# Fitting an antibody to a ferredoxin domain

How does an antibody hold a surface where exposed hydrophobic side chains lie among charges and open backbone groups? It has to cover the greasy parts while replacing the hydrogen bonds that polar atoms made with water. That was the problem posed by our target, a 4Fe-4S ferredoxin iron-sulfur binding domain protein.

Here is the target: MSHVVIDKDKCKACYLCISECPKKLLKISSETNSLGNHTVVFEDPDNECLGCAMCALRCPDLAITEVYKG

And here is the starting antibody Fv: VH: EVQLVESGGGVVQPGGSLRLSCAASGFTFSDYGMHWVRQAPGKGLEWVSVISFSSYYTYYADSVKGRFSISRDDSKNSLYLQMNSLRTEDTALYYCAKEGDSGPDGRINLSLAMGVWGQGTTVTVSS VL: QSVLTQPPSASGTPGQRVTISCSGSSSNIGRYGVNWYQQLPGTAPKLLIYSNNKRPSGVPDRFSGSKSGTSASLAISGLQSEDEADYYCAALDTSLQTVFGGGTKLTVL

Backbone model:
């Protein structure tokens, strides 16, 4: 299954990755990380992720550390 | 046995148009991003354009933006480059290239290296 | 406006080790790493190194790569006459375009 891995402690809540996902699979979390930021989480209950990697490539803090294409 | 074969090159006057094609075989074309790269005679490589595997994303070198259009037809295993408003500086050998495979666990290499290249098709823009 | 800088030429004798440098920036090599391509005379480029230091299947282990900050290096040990070629570094940049270095012509003396 295609998915991404997010290092929540690198996320600085710029949210650019949310706009980059064509399937809208990245959401703002209600919880905060160790920096005090509301991090991004990956939610894909219907297995819609394309494995395109655009969210990872656009993240200025490189918080999306791995992309898997299944 | 992965093969990429470019065609559609030729001689054209400045301001003219050409459409390049790249026929792909030996892999599942729809799974891979595809690139065009050019090389002017006696010069180095210049990246031209990319289209993602889903066609959601296209990017162009600044030198060709607004004049060139990349597209793909996955049903024909074919990549295209429409070149309009051609200039003498567009004279080059044009290669198509396939992005590399995923690792065995499906992990994508985020460097987006171009793992397989065609032989190129020559475009000459001269009056 | 990131430009990858390579020396225009390099040389060595058979059996020696040669290095080819590639200088980039935090917006390209520093962020996305580097790939290396070999272009033998009259042929299409071939992927030689990807993700800084990884070799595709079929590339001998005498080819190696490294990255330090915003700079990269390709090393060729046990130099052979067949290694005479042009070598290009390449990287993604923050606009998600690929940029190439100017190329290094390697001569085997």
């Amino acid at each position: 299954m295609s998915h991404v891995v997010i290092d929540k402690d690198k996320c600085k809540a710029c949210y650019l990755c949310i706009s980059e996902c064509p399937k809208k699979l990245l959401k703002i979390s209600s919880e905060t990380n160790s920096l005090g930021n509301h991090t991004v989480v990956f939610e894909d209950p219907d297995n819609e992720c394309l494995g395109c990697a655009m969210c990872a490539l656009r993240c200025p803090d490189l918080a999306i550390t791995e992309v898997y294409k299944g | 046995e992965v093969q990429l074969v470019e065609s559609g090159g030729g001689v054209v006057q400045p301001g003219g148009s050409l459409r390049l094609s790249c026929a792909a075989s030996g892999f599942t074309f729809s799974d891979y991003g595809m690139h065009w790269v050019r090389q002017a005679p006696g010069k180095g490589l210049e990246w031209v354009s990319v289209i993602s595997f889903s066609s959601y994303y296209t990017y162009y070198a600044d030198s060709v933006k607004g004049r060139f259009s990349i597209s793909r037809d996955d049903s024909k295993n074919s990549l295209y480059l429409q070149m309009n408003s051609l200039r003498t500086e567009d004279t080059a050998l044009y290669y198509c290239a396939k992005e590399g495979d995923s690792g065995p666990d499906g992990r994508i290499n985020l460097s987006l290296a171009m793992g397989v290249w065609g032989q190129g098709t020559t475009v000459t823009v001269s009056s | 406006q990131s430009v990858l800088t390579q020396p225009p030429s390099a040389s060595g004798t058979p059996g020696q080790r040669v290095t080819i440098s590639c200088s980039g920036s935090s917006s390209n090599i520093g962020r996305y790493g580097v790939n290396w391509y070999q272009q033998l005379p009259g042929t299409a480029p071939k992927l030689l190194i990807y993700s800084n230091n990884k070799r595709p299947s079929g590339v001998p282990d005498r080819f190696s790569g490294s990255k330090s900050g915003t700079s990269a290096s390709l090393a060729i040990s046990g130099l052979q006459s067949e290694d005479e070629a042009d070598y290009y570094c390449a990287a993604l940049d923050t606009s998600l375009q690929t940029v190439f270095g100017g190329g290094t012509k390697l001569t085997v003396l």

I'll mark antibody residues HC or LC, for heavy and light chain, and number each chain sequentially. All the structures and outcomes came from computation, and none was measured.

## The light chain and CDR-H3

The first trial, LC R31I+Y32P+L92F, ranked lower than the start. LC Arg31 had hydrogen-bonded to the backbone of target Cys59 and Pro60, and LC Tyr32 to that of target Leu57, a residue also touched by LC Leu92. The variant could not be placed reliably, but isoleucine and proline lack side-chain donors, so lost hydrogen bonds were a plausible cause.

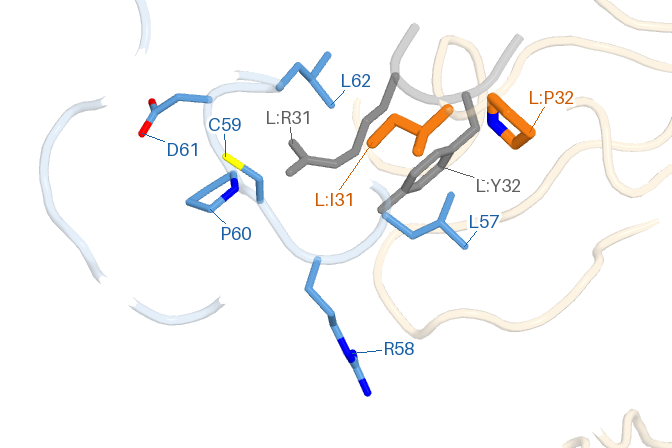
LC R31I+Y32P is overlaid on the earlier pose, with old side chains gray, new ones orange and target Leu57 through Leu62 blue. The close-ups each come from a single predicted structure, whose polar contacts are dashed; the text goes by what most predictions agree on, which may be fewer bonds.

With HC I108A and LC R31F, computed binding went down. HC Ile108 had paired backbone to backbone with target Val67 and rested against Val67 and Lys69. No dependable pose emerged, though alanine presumably offered less packing, and phenylalanine could not supply the arginine's hydrogen bonds.

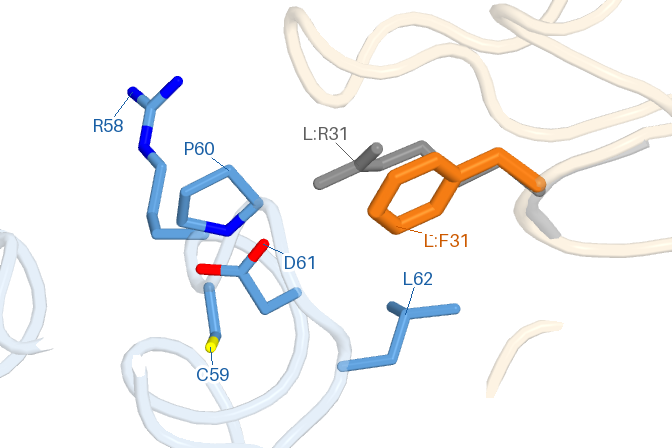
LC R31F is overlaid on the earlier pose beside target Arg58 through Leu62.

HC R107F+I108L underperformed in silico. HC Arg107 had lain against target Glu66 and Tyr68, on the strand that HC Ile108 paired with. The new contacts were uncertain. Leucine lacks isoleucine's beta branch, which favors extended backbone, so it may have suited that pairing less well.

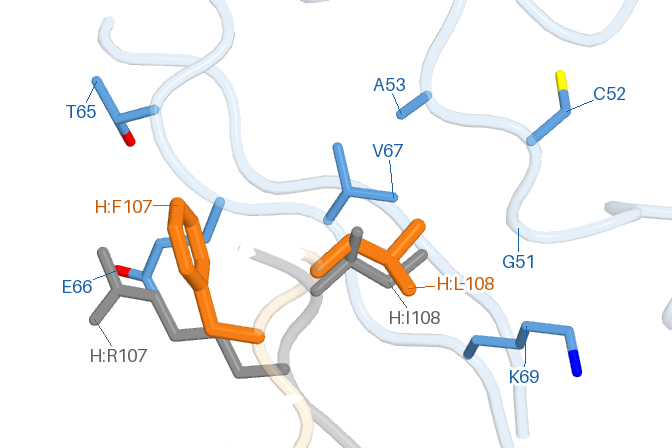
HC R107F+I108L is shown with target residues including Glu66, Val67 and Lys69.

HC S30D+S102F+I108F also ranked lower. HC Ser30, in CDR-H1, had made no lasting contact, and HC Ser102 had only grazed target Lys69. A ring at HC 108 might have crowded the strand, but without a trustworthy pose that remained a guess.

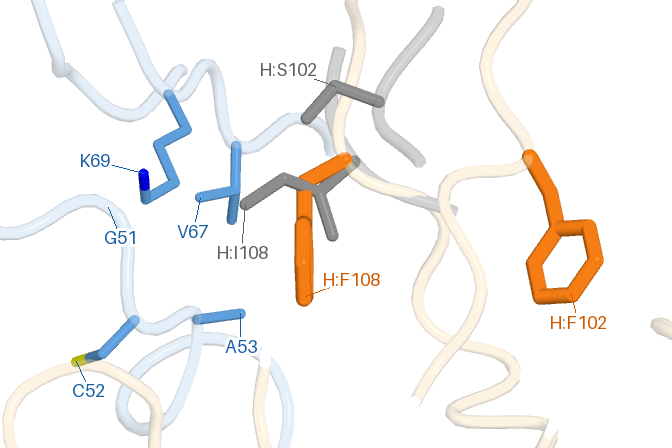
HC S102F+I108F appears near target Ala53, Val67 and Lys69.

## CDR-H2 and the target helix

Computed binding fell with HC Y56K+Y59V. In CDR-H2, HC Tyr56 had covered target Pro22 and Leu50, while HC Tyr59 had touched target Met54 and hydrogen-bonded to Arg58. The variant's placement was unresolved. It probably missed the broad ring surfaces, and valine had no hydroxyl to offer.

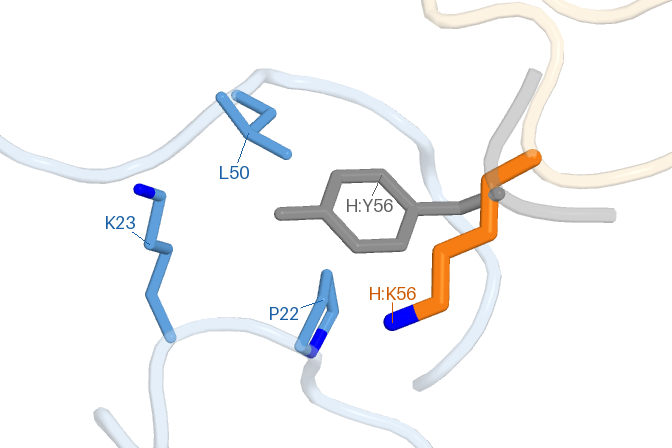
HC Y56K is shown beside target Pro22, Lys23 and Leu50.

The next trial, HC L110I with LC L92F, underperformed in silico. Both leucines had pressed against Leu57 on the target helix, and the variant had no reliable pose. Since both replacements were hydrophobic too, the trouble was more likely one of shape.

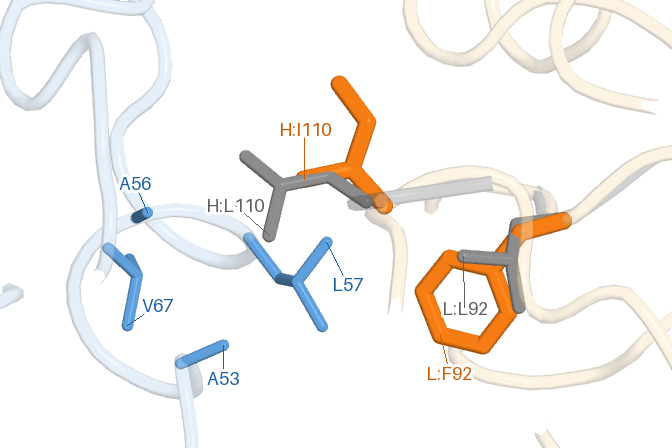
HC L110I and LC L92F are overlaid on the earlier pose by target Ala53, Ala56, Leu57 and Val67.

HC F53W+I108W with LC T94Y ranked lower. HC Phe53 had fitted against target Leu50, Gly51, Cys52 and Lys69, whereas LC Thr94 had only brushed target Arg58. Every substitution added bulk, which suggested crowding, although no convincing pose was available to show where.

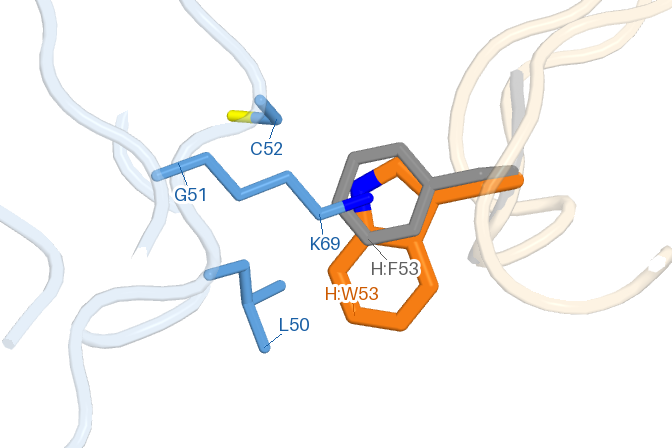
HC F53W is overlaid on the earlier pose near target Leu50, Gly51, Cys52 and Lys69.

For HC Y56D with LC L92V, computed binding dropped. Aspartate put a charge where a ring had covered nonpolar target Pro22 and Leu50, and valine shortened the reach toward target Leu57. Either could have hurt, and the new arrangement was uncertain. The starting antibody was still the working design.

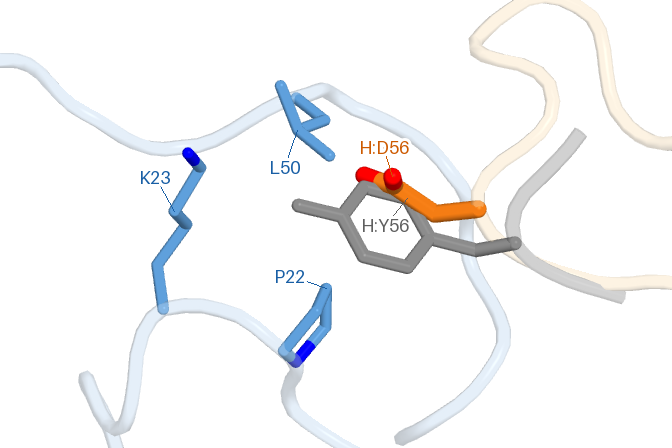
HC Y56D appears with target Pro22, Lys23 and Leu50.

## The rim of the heavy chain site

HC S30D+G100L ranked higher and became the working design. Neither position touched the target steadily before or after, and HC Tyr57 even lost its hydrogen bond to the backbone of target Glu20. So the contacts did not explain this result.

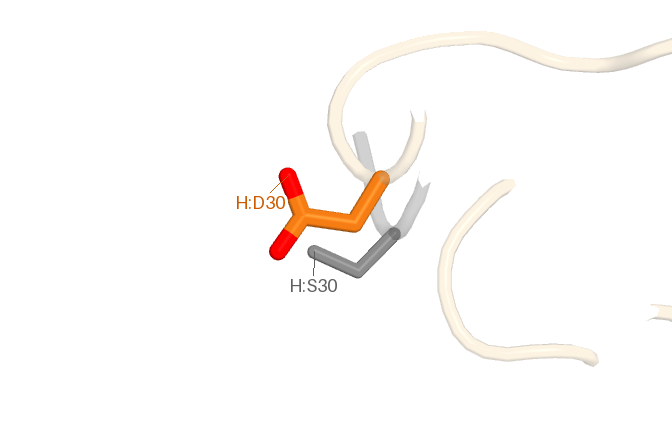
HC S30D is shown with no target residue near enough to draw.

HC S55G+S102F+G103D left computed binding about level and was not kept. Of the new residues, only HC Phe102 reached the target, settling against Lys69. Meanwhile HC Tyr56 lost its packing on target Leu50, and HC Tyr59 on target Met54, so gains and losses may have cancelled.

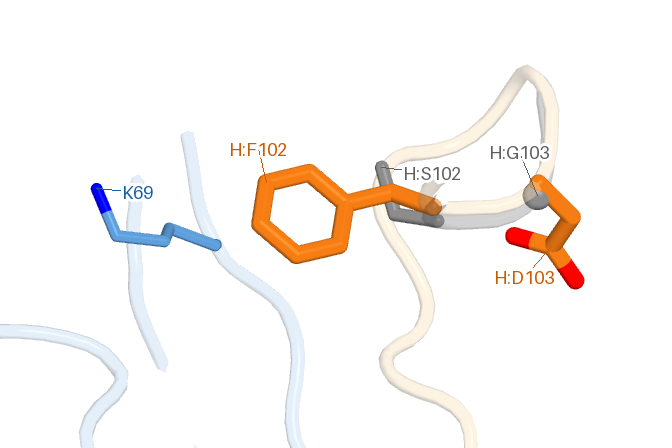
HC S102F+G103D is drawn with target Lys69.

## The target strand and the neighboring CDR-H2 patch

HC Y57M+R107S ranked far lower than the working design. HC Tyr57 had leaned on target Met54, and HC Arg107 on target Glu66 and Tyr68. The variant could not be positioned with confidence. Serine was probably too short to cover that strand, and flexible methionine may have been a poor stand-in for a ring.

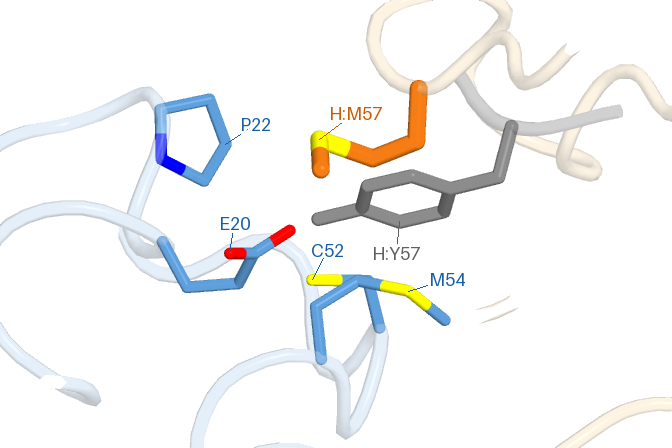
HC Y57M is shown among target Glu20, Pro22, Cys52 and Met54.

HC S102P+G103A+I108V outperformed the working design in silico and replaced it. HC Val108 kept the backbone bond and packing with target Val67, but gave up isoleucine's contacts with target Gly51 and Lys69. Elsewhere, HC Tyr57 recovered its bond to target Glu20, and HC Leu112 and LC Leu92 gained packing on target Leu57. HC Pro102 and Ala103, like their predecessors, made no steady contact. They may have stiffened the loop, but no substitution could be credited alone.

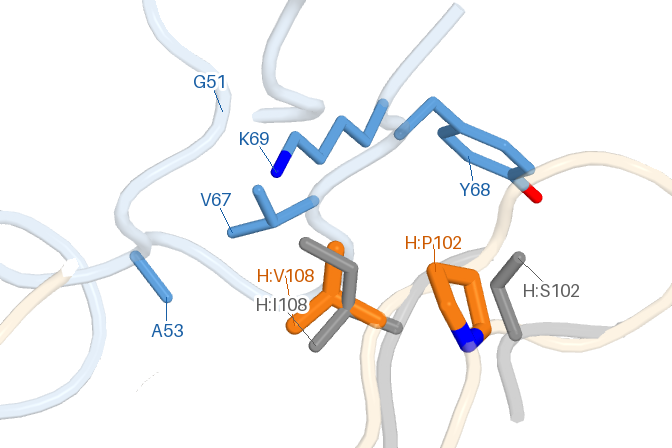
HC S102P+I108V appears near target Val67, Tyr68 and Lys69.

HC V108Y with LC T94S sent computed binding down. The tyrosine kept the backbone bond and added packing on target Ala53 and Lys69. However, LC Ser94 lost threonine's faint touch on target Arg58, HC Tyr59 stopped packing on that arginine, and LC Leu92 came away from target Leu57. Extra bulk at the strand may have unsettled the fit at the helix.

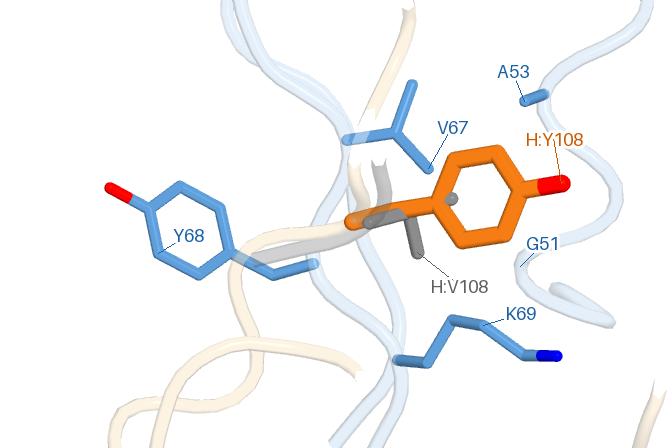
HC V108Y is shown near target Ala53, Val67 and Lys69.

With HC F53L+R107L, computed binding went up, and both substitutions were carried forward. HC Leu53 still met target Leu50 and Cys52, though no longer Gly51 or Lys69, and HC Asp31 and Pro102 now packed against that lysine. HC Leu107 exchanged the hydrogen bond that arginine by then made to target Tyr68 for packing across both Glu66 and Tyr68. HC Tyr59 lost contact with target Met54. Perhaps an aliphatic surface was enough at HC 107, while the smaller residue at HC 53 let its neighbors close in.

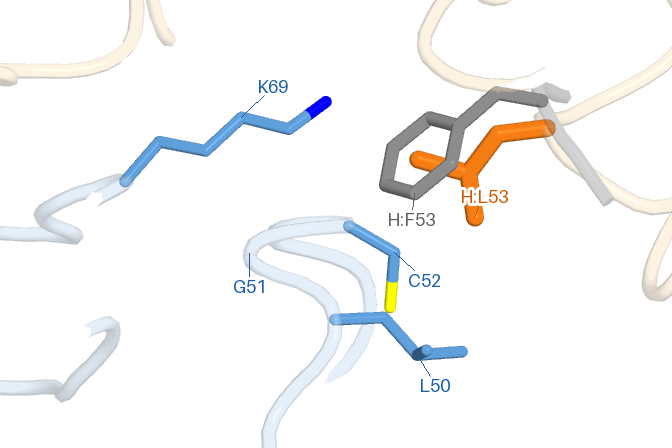
HC F53L is drawn with target Leu50, Gly51, Cys52 and Lys69.

## CDR-L3 and the tip of CDR-H3

HC D105W with LC L96M underperformed in silico by a wide margin. Tryptophan, like the aspartate before it, only skimmed target Tyr68. LC Met96 retained leucine's contacts with target Leu57 and Arg58 but lost Met54. That loss, or a large ring with little to cover, may have contributed, though the contacts hardly accounted for so large a fall.

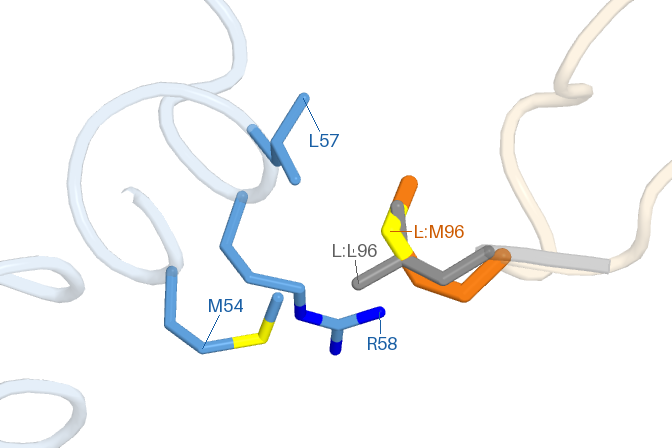
LC L96M appears beside target Met54, Leu57 and Arg58.

## The whole interface

The best design overall carried HC S30D+F53L+G100L+S102P+G103A+R107L+I108V and an unchanged light chain. It ranked far higher than the start, and its interface was predicted with moderate confidence.

Here is its sequence: VH: EVQLVESGGGVVQPGGSLRLSCAASGFTFDDYGMHWVRQAPGKGLEWVSVISLSSYYTYYADSVKGRFSISRDDSKNSLYLQMNSLRTEDTALYYCAKELDPAPDGLVNLSLAMGVWGQGTTVTVSS VL: QSVLTQPPSASGTPGQRVTISCSGSSSNIGRYGVNWYQQLPGTAPKLLIYSNNKRPSGVPDRFSGSKSGTSASLAISGLQSEDEADYYCAALDTSLQTVFGGGTKLTVL

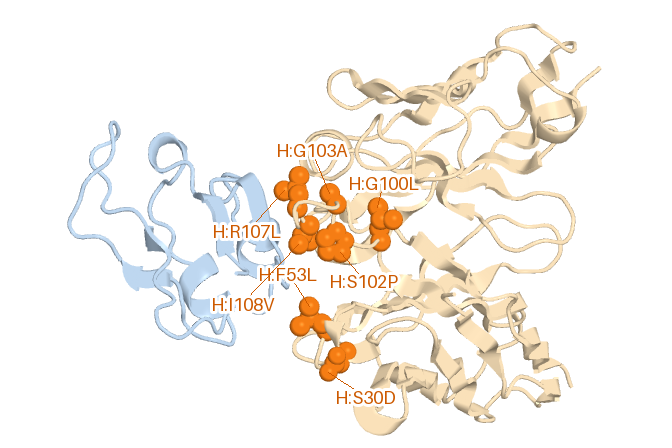
The final complex shows the target in pale blue and the antibody in pale orange, with side chains changed from the start as orange spheres.

So what did this target want? Substitutions always came in groups, so these preferences are inferences. Along the target strand, the predictions favored backbone pairing from HC Gly106 and Val108 to target Lys69 and Val67, with HC Asp31 and Pro102 also meeting the lysine. They favored a compact, beta-branched residue at HC 108, leucine at HC 107 over target Glu66 and Tyr68, and leucine at HC 53 against target Leu50 and Cys52.

Around target Leu57, they favored keeping leucines at HC 110, HC 112, LC 92 and LC 96. On the flanks, they favored the rings of HC Tyr56 and Tyr57, along with LC Arg31 and Tyr32 as hydrogen-bond donors to the target backbone. They argued against removing those rings or donors, reshaping the leucine cluster, cutting HC 107 down to serine, or placing an aromatic side chain at HC 108.